# Editing an antibody Fv against a GNAT family acetyltransferase

The target was a GNAT family acetyltransferase from Lachnobacterium bovis.

Target sequence: MLSYDDALNLNYYKKTTFTGWMQNMRFKIAKETNENDEDVFHAWIWQGPYIFALAPKDSFLEHFEPFNEDGRRATVDWINTEFEKNPLFYDKKICR

Starting heavy and light chains, each numbered sequentially: VH: QVQLQESGGGLVNLGGSMTLSCVASGFSKVYRAQSWVRQTPEKTLELVAAIQNEDDTTYYPDTLKGRVTISRDNAKKTLYLQMSSLNFEDTALYYCARRNLQLSALAYWGQGTTVTVSS VL: DIELTQSPPSLPVSLGDQVSISCRSSQSVSNPFGITYLHWYLQKPGQSPKLVIYKASNRASGVPDRFSGSGSGTDFTLKISRVAAEDLGLYFCSQDLNSLPTFGSGTKLEIK

Co-folded model of the target and the binder:
Amino acid sequence: MLSYDDALNLNYYKKTTFTGWMQNMRFKIAKETNENDEDVFHAWIWQGPYIFALAPKDSFLEHFEPFNEDGRRATVDWINTEFEKNPLFYDKKICR
Amino acid sequence: QVQLQESGGGLVNLGGSMTLSCVASGFSKVYRAQSWVRQTPEKTLELVAAIQNEDDTTYYPDTLKGRVTISRDNAKKTLYLQMSSLNFEDTALYYCARRNLQLSALAYWGQGTTVTVSS
Amino acid sequence: DIELTQSPPSLPVSLGDQVSISCRSSQSVSNPFGITYLHWYLQKPGQSPKLVIYKASNRASGVPDRFSGSGSGTDFTLKISRVAAEDLGLYFCSQDLNSLPTFGSGTKLEIK
């Protein structure tokens, strides 16, 4: 599971993105500015093995949160929730 | 206010060429997926060209490949459509349209610019 | 290309009627997570298209709750529960899977 401390602090997202994985799940988190001139976290989830640039364009699940500390935590919570509820993300070696 | 304004339409001779422009205002990011969509006199909507968000990959319908080009100038917040070898089927109202980030749909449309191909 | 077959092409109504418009796609417009990239637009006379429903069932901002969208896979429906005068015009379904839009042929909603 991704912890709040594992994800980058707000200031990093002003200049960079965060990518990672949990088993067969891949994720990316970035800052974007929406059409209302509001900063948001934009998160993507997709099934491996592809890196973001090579993933099929239609293969993403997307999520948005306000660009603040509550939104950063909510983005992490969303990634963990989607991982837990989707069996497509689990390595098939172990079933509990 | 988010606005798109097309220009460059008008009367053009069969076999001729023209360039349409679409100026965006009220958007803070110019890299969104954008499209040229035309409406025929029969009111059918047809994709003419599309340009993807971050990698600027372009797409054209097979029937238009080789004679249309979509491009953009981010400094001027302007999308372009170059058309050549115009024929009568190109007579239409040409819209530029822009994808909304969170809705994942073409949510912003200009007023359109009319192209009329004549002999 | 993903083809969208829209029916009926014309839909004469009285104000207050409930109506349904059908859109069928030639192939799935959903991604592996079940997100459906099927949208509905209304074009009023002399205006550009305006988004009414996005992702099959979500109302765009400012769209009244008498509009509802449903469907999955390849079969989609737009329903208007009590047609008002401002609802008249030309309706298009559209898909933009992979940000490459195609459009249905249109349904004209007009007074009998």

All structures and binding outcomes described here were computed, and none was measured.

## The CDR1 loops and heavy CDR2 and CDR3

Trial 1 changed light Asn31 to Glu, and the variant showed far poorer predicted binding than the starting design, which remained the incumbent. The asparagine had hydrogen-bonded to the backbone of target Phe60, whereas the variant had no reliable placement on the target. Glutamate is longer, charged and unable to donate that kind of bond, any of which may have mattered.

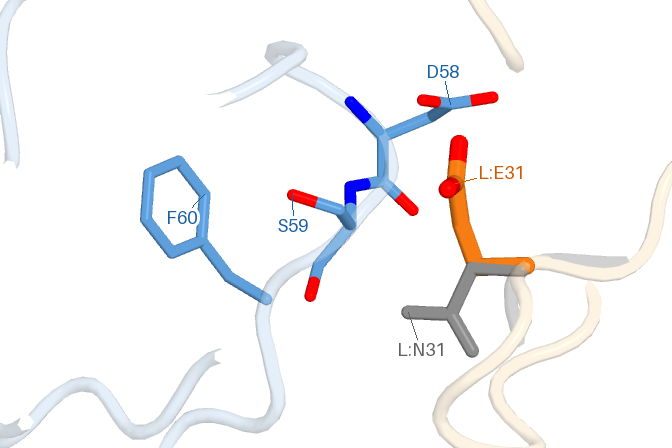
Light Asn31 to Glu, laid onto the earlier pose, with the old side chain gray, the new one orange, and target Asp58, Ser59 and Phe60 blue. In every panel, a dashed line is a polar contact in that particular model; some don't hold up in repeat predictions, and the text doesn't count them.

In trial 2, the likely effect of heavy Leu101 to Arg was much weaker predicted binding. Leucine had rested against target Glu32, Asn34 and Phe64, with a backbone hydrogen bond to target Glu35. No dependable complex emerged with arginine, suggesting that the nearby acids did not make this packing site suitable for a long cation.

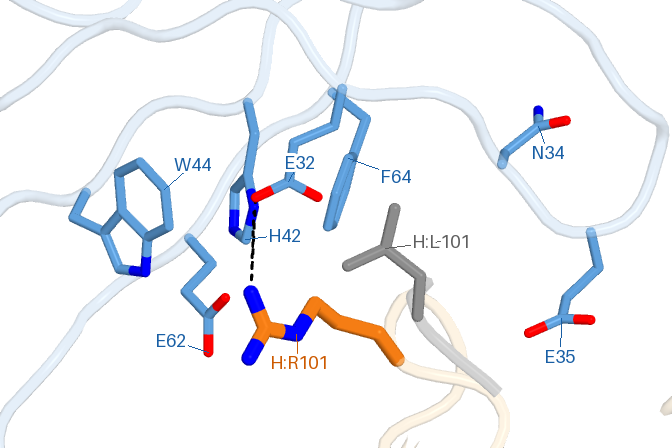
Heavy Leu101 to Arg among target residues including Glu32, Asn34, Glu35 and Phe64.

Trial 3, heavy Arg32 to Leu, was predicted to reduce binding sharply relative to the incumbent. Arginine had formed salt bridges with target Glu32 and Glu35 and a hydrogen bond to the backbone of target Thr33. Leucine can supply none of these, a plausible reason why the variant could not be positioned with confidence.

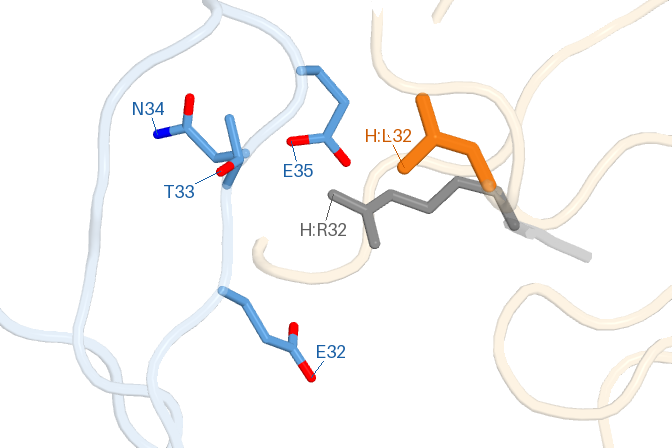
Heavy Arg32 to Leu beside target Glu32, Thr33, Asn34 and Glu35.

In trial 4, the sequence containing heavy Lys29 to Asn, heavy Glu54 to Asn and light Ile35 to Trp was modelled as binding more loosely. Heavy position 29 gave up a salt bridge with target Glu32 and only grazed target Thr33, while heavy position 54 shed a like-charge approach to that same glutamate. The tryptophan extended isoleucine's contact with target Leu61 to Glu62. Elsewhere, heavy Ser28 gained a hydrogen bond to target Asp37, but light Phe33 lost its packing against target Ile45, Ser59 and Phe60. The losses apparently outweighed the gains, though no single edit could be blamed.

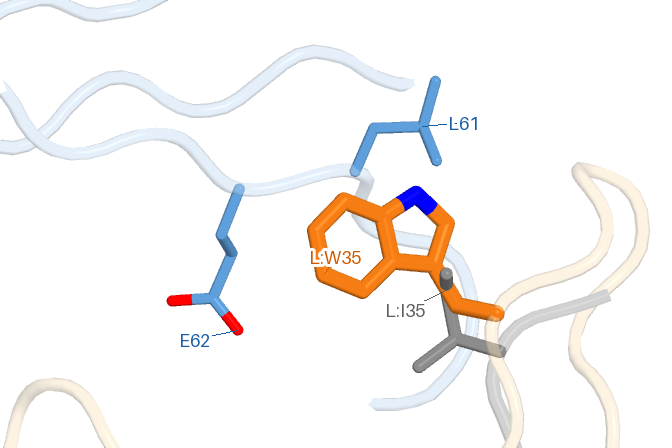
Light Ile35 to Trp with target Leu61 and Glu62.

Trial 5 changed light Thr36 to Asn, and this variant showed better predicted binding. Neither residue made a lasting contact with the target, so the contacts did not explain the gain. The edit was carried forward in the new incumbent.

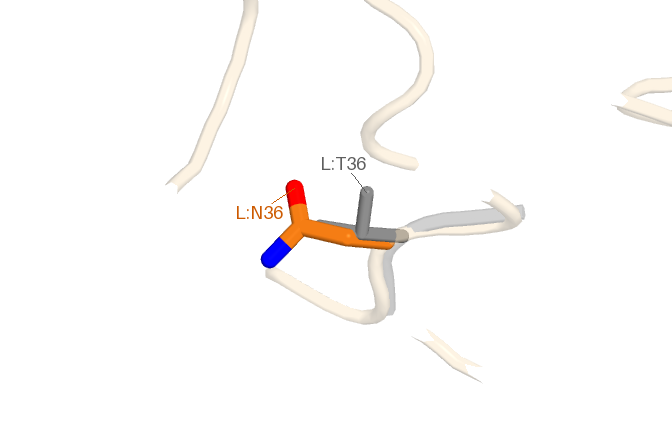
Light Thr36 to Asn, with no target residue near enough to be drawn.

## The CDR3 loops of both chains

In trial 6, the effect of heavy Gln102 to Leu was much weaker modelled binding. Glutamine had hydrogen-bonded to target Asn34 and lain against target Phe64. Leucine touched both but could not make the bond, and heavy Asn100 also lost its hydrogen bond to target Glu35. Nonpolar contact alone seemed a poor substitute for the amide.

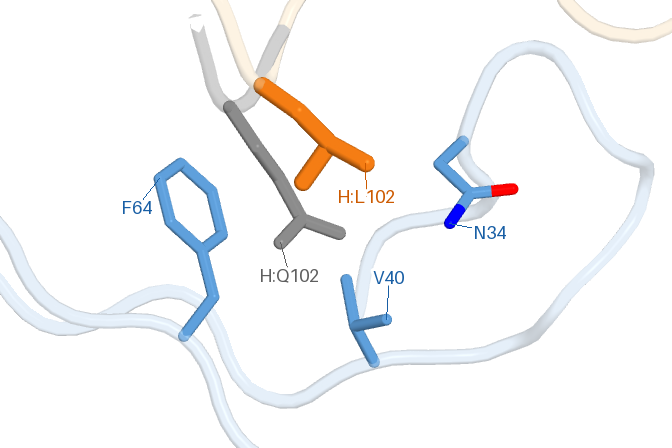
Heavy Gln102 to Leu near target Asn34, Val40 and Phe64.

Trial 7, heavy Tyr108 to Gly, reduced computed binding relative to the incumbent. The ring had leaned on target Glu35, and glycine offered no stable contact. Heavy Phe27 also lost its packing on that glutamate, and heavy Arg32 lost its bonds to target Glu35 and Thr33. New contacts from the heavy Lys29 backbone to target Asp37 and from heavy Val30 to target Thr33 did not compensate. The tyrosine may have helped seat this target loop.

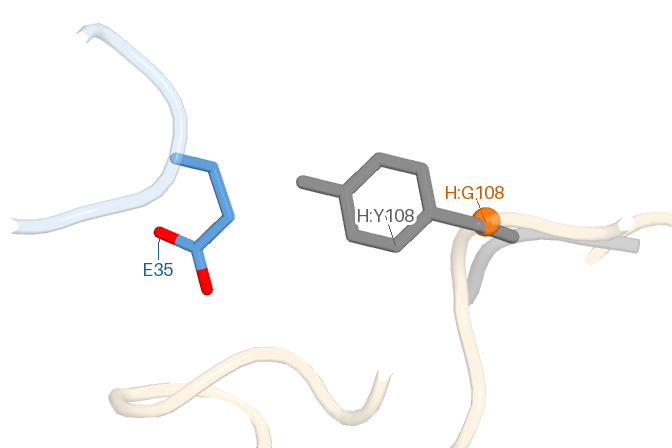
Heavy Tyr108 to Gly next to target Glu35.

In trial 8, the sequence containing light Asn98 to Ser was predicted to bind about as tightly as the incumbent, and was not kept. Asparagine had touched target Asp58 and hydrogen-bonded to its backbone, while serine made no consistent contact. Those interactions therefore appeared dispensable.

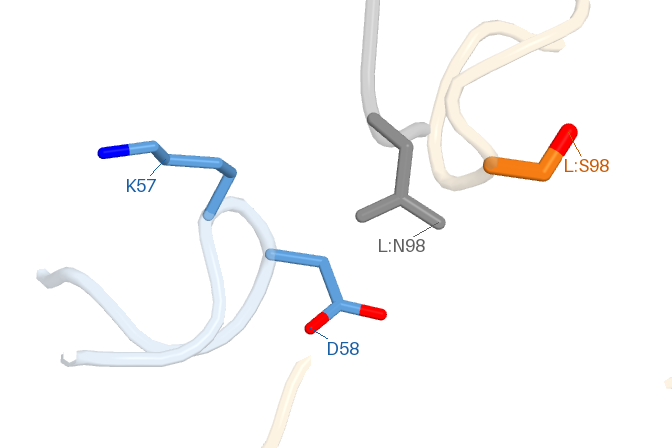
Light Asn98 to Ser with target Lys57 and Asp58.

## Loops around target Glu32 to Glu35 and Asp58 to Phe64

Trial 9 combined heavy Arg32 to His, light Asn31 to Leu and light Asn98 to Asp, and the variant showed far poorer predicted binding. No trustworthy pose was found. Histidine, short and mostly neutral, was unlikely to preserve arginine's salt bridges, and leucine could not bond to the backbone of target Phe60. Aspartate put a negative charge where the binder had met target Asp58. Each was a possible cause, but the trial did not separate them.

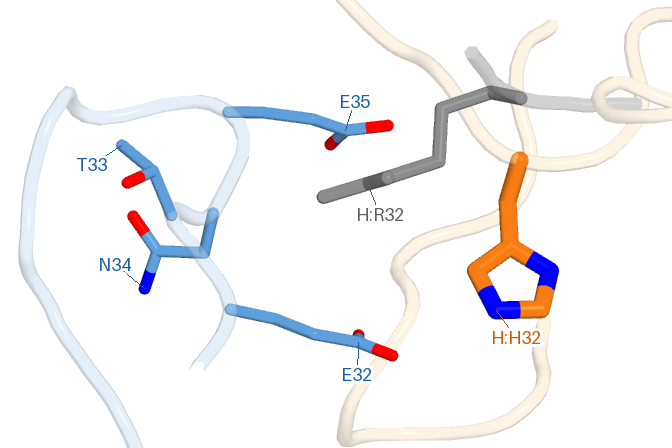
Heavy Arg32 to His beside target Glu32, Thr33, Asn34 and Glu35.

In trial 10, the predicted effect of heavy Leu101 to Tyr was a large weakening of binding. Leucine's fit against target Glu32, Asn34 and Phe64 gave way to an uncertain complex. Together with the arginine result, this suggested a site with little tolerance for larger, more polar side chains.

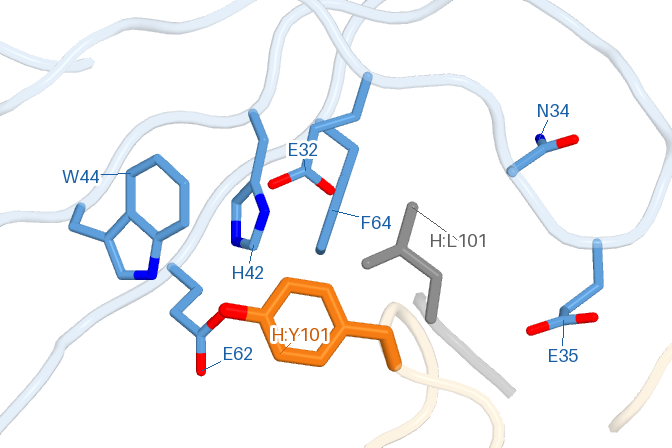
Heavy Leu101 to Tyr among target residues including Glu32, Asn34, His42 and Phe64.

Trial 11, heavy Val30 to Arg, greatly reduced modelled binding. Valine had only brushed target Thr33, and arginine merely skimmed target Thr33, Asn34 and Glu35. It formed no salt bridge of its own, while heavy Arg32 lost the one to target Glu35. Extra positive charge near this acidic stretch was evidently not enough in itself.

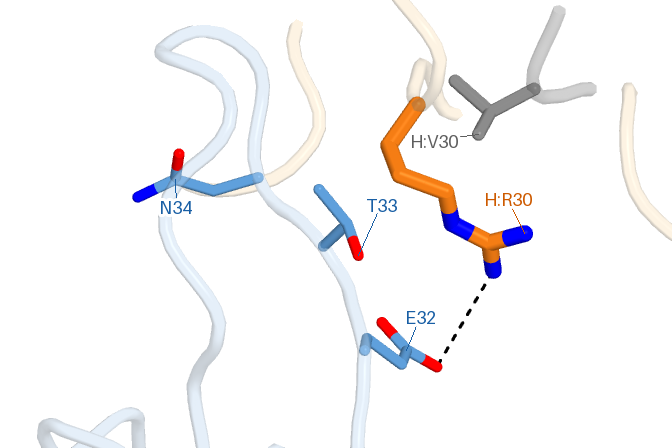
Heavy Val30 to Arg, with the old binder laid onto the new pose, near target Glu32, Thr33 and Asn34.

In trial 12, the sequence containing heavy Arg32 to Tyr, heavy Leu101 to Asp and light Tyr37 to Trp was expected to bind far more loosely. Its placement was too uncertain to assign contacts. The heavy edits removed a salt-bridging cation and put an acid where leucine had met target Glu32, plausibly turning attraction into repulsion. Light Tyr37 had made only glancing contact with target Phe60 and Glu62, and the effect of replacing it was unresolved.

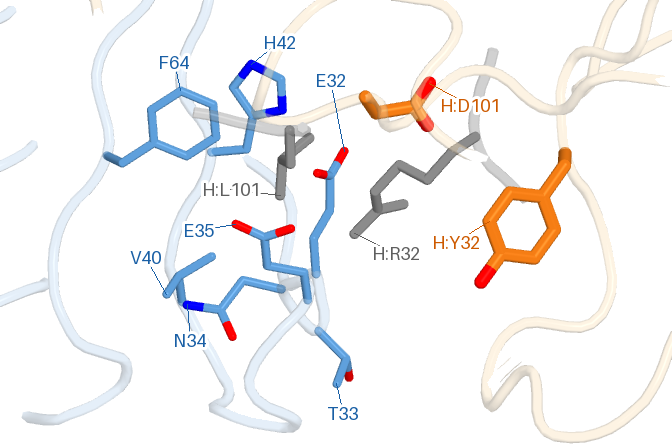
Heavy Leu101 to Asp and heavy Arg32 to Tyr, with target residues including Glu32, Glu35 and Phe64.

Trial 13 combined heavy Ser28 to Asp, light Asn31 to Phe and light Ile35 to Tyr, and the variant showed much poorer computed binding. Serine had sat at the fringe of target Thr33, Asn34 and Asp37, asparagine had bonded to the backbone of target Phe60, and isoleucine had lain against target Leu61. The variant gave no convincing pose. Every replacement of light Asn31 had ended this way, consistent with a need for its amide, although the other edits could also have contributed.

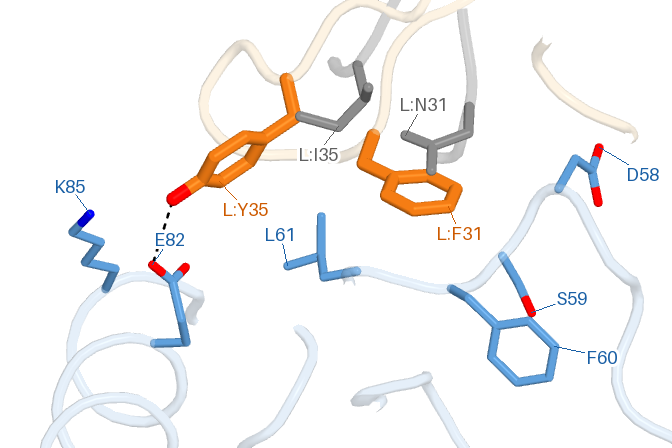
Light Ile35 to Tyr and light Asn31 to Phe, with target residues including Asp58, Ser59, Phe60 and Leu61.

In trial 14, the effect of heavy Arg99 to Pro with heavy Leu101 to Phe was much weaker predicted binding. Proline lost arginine's faint contact with target Glu35. Phenylalanine kept the backbone hydrogen bond and the contacts with target Asn34 and Phe64, but packed against target Glu35 instead of Glu32. New hydrogen bonds joined heavy Tyr108 to target Glu35 and light Asn31 to the backbone of target Asp58. However, heavy Phe27 and Arg32 lost the same contacts as in trial 7. Either proline's rigidity or phenylalanine's bulk could have disturbed the fit.

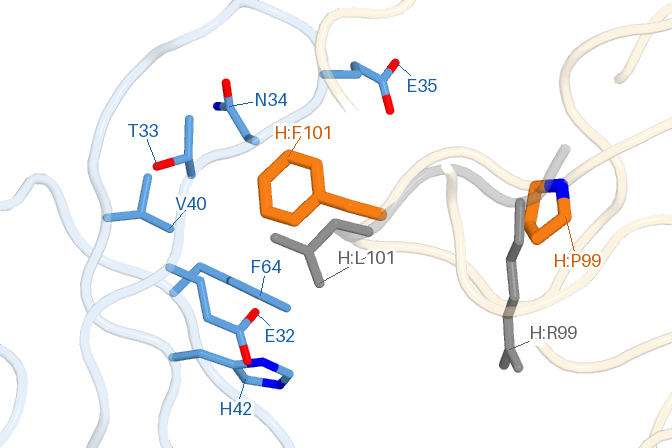
Heavy Leu101 to Phe and heavy Arg99 to Pro, with target residues including Glu32, Asn34, Glu35 and Phe64.

## The heavy loops and the surface at target Lys57

Trial 15, heavy Gln52 to Asp with heavy Asn53 to Arg, improved predicted binding relative to the incumbent. Neither original residue had engaged the target steadily. Now heavy Asp52 formed a salt bridge with target Lys57 and heavy Arg53 formed one with target Glu32, while light Asn98 stopped packing against target Asp58. Matching each charge to an opposite partner probably explained the gain, though neither edit was tested alone. Both were carried forward.

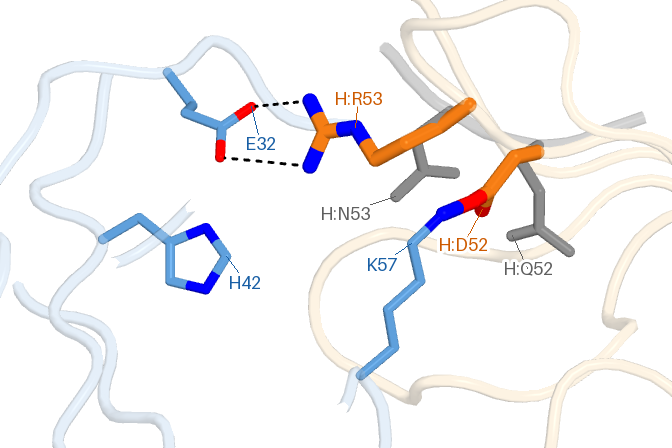
Heavy Asn53 to Arg and heavy Gln52 to Asp, with target Glu32, His42 and Lys57.

In trial 16, the sequence containing heavy Val30 to Phe and heavy Gln102 to Arg was modelled as binding far more loosely. Phenylalanine found no stable contact where valine had grazed target Thr33. Arginine stayed against target Phe64 but lost glutamine's hydrogen bond to target Asn34. This echoed trial 6 and suggested a preference for glutamine, without isolating it.

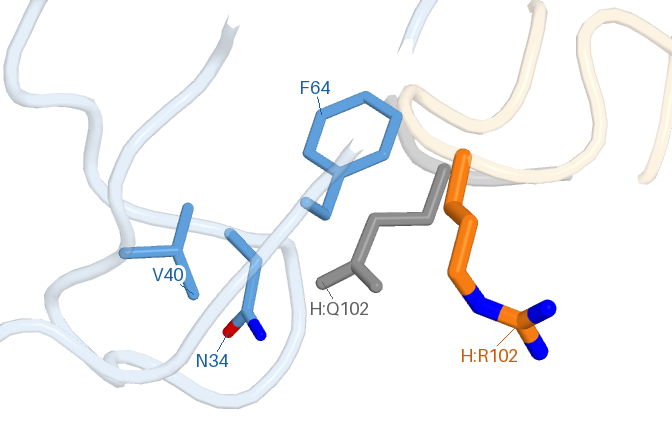
Heavy Gln102 to Arg near target Asn34, Val40 and Phe64.

Trial 17 combined heavy Ser28 to Gly, heavy Val30 to Phe and heavy Asn100 to His; the variant showed better predicted binding and became the incumbent. Glycine gave up serine's hydrogen bond to target Asp37, while histidine preserved asparagine's bond to target Glu35. This time the phenylalanine spread across target Glu32, Thr33, Asn34, Val40 and Phe64, far beyond valine's reach.

The surrounding contacts shifted too. Heavy Arg32 exchanged its bonds to target Thr33 and Glu35 for a salt bridge with target Glu62, heavy Leu101 traded target Asn34 for His42, and heavy Tyr108 gained a hydrogen bond to target Glu35. Glycine's flexibility may have let the ring settle, but the gain could only be assigned to the three edits together.

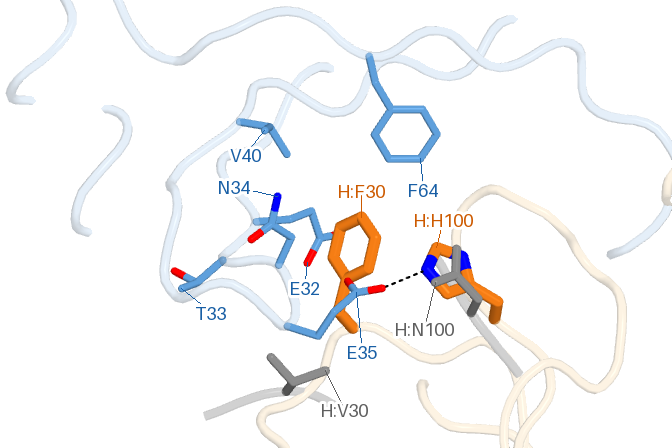
Heavy Val30 to Phe and heavy Asn100 to His, with the old binder laid onto the new pose, beside target Glu32 to Glu35, Val40 and Phe64.

In trial 18, light Ser99 to Asp was predicted to leave binding essentially unchanged, and the edit was not kept. Both residues scarcely reached target Lys57, so the added acid made no salt bridge. Heavy Asp52 lost its packing against that lysine and light Asn31 lost a hydrogen bond to the backbone of target Asp58, at no evident cost.

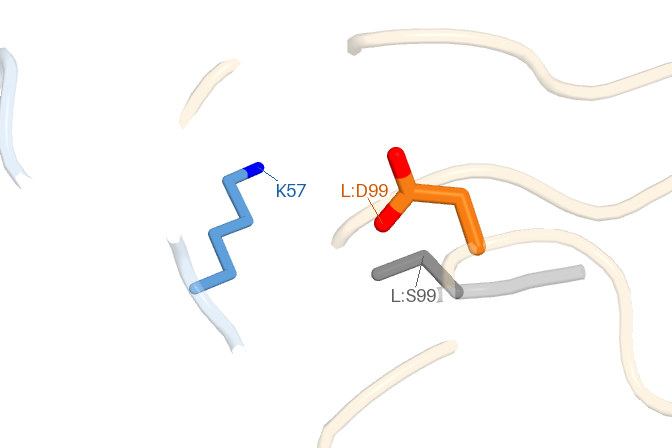
Light Ser99 to Asp beside target Lys57.

## The whole interface

The best design came from trial 17 and was predicted to bind far better than the start, with a confidently modelled interface. It carried light Thr36 to Asn and five heavy edits: Ser28 to Gly, Val30 to Phe, Gln52 to Asp, Asn53 to Arg and Asn100 to His.

Final sequence: VH: QVQLQESGGGLVNLGGSMTLSCVASGFGKFYRAQSWVRQTPEKTLELVAAIDREDDTTYYPDTLKGRVTISRDNAKKTLYLQMSSLNFEDTALYYCARRHLQLSALAYWGQGTTVTVSS VL: DIELTQSPPSLPVSLGDQVSISCRSSQSVSNPFGINYLHWYLQKPGQSPKLVIYKASNRASGVPDRFSGSGSGTDFTLKISRVAAEDLGLYFCSQDLNSLPTFGSGTKLEIK

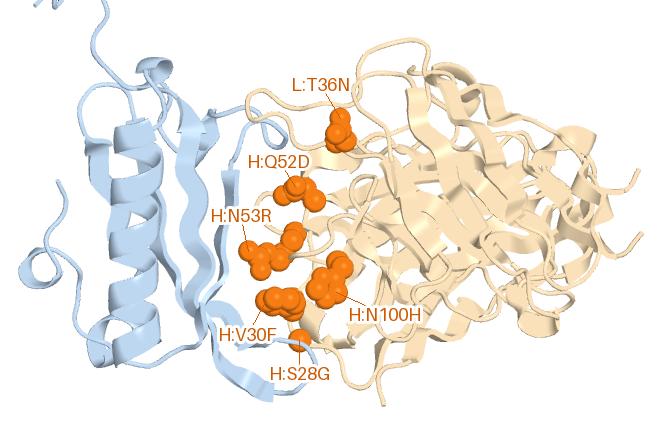
The whole final complex, with the target pale blue, the binder pale orange and the side chains that differ from the start as orange spheres.

The predictions favored charges placed within reach of specific partners: heavy Arg32 with target Glu62, heavy Arg53 with target Glu32, and heavy Asp52 and Asp55 at target Lys57, where heavy Asp55 held the salt bridge in the final model. Around target Phe64 they favored aromatic heavy Phe30, in the company of its partner edits, along with medium-sized aliphatic heavy Leu101 and neutral, polar heavy Gln102, although the glutamine's hydrogen bond was absent from the final model. Target Glu35 was met by hydrogen bonds from heavy His100 and Tyr108.

On the light chain, the favored arrangement had the small amide of light Asn31 bonding to the backbone of target Asp58 and Phe60. The ring of light Phe33, never edited, covered target Ile45, Trp46, Ser59, Phe60, Leu61 and Phe89, with smaller packing contacts from light Pro32, Ile35 and Leu97. Light positions 98 and 99 each tolerated a small polar substitution.

The predictions argued against replacing heavy Arg32, heavy Gln102 or light Asn31, enlarging or charging heavy Leu101, stripping the ring from heavy Tyr108, and putting arginine at heavy position 30, where it found no acid to pair with.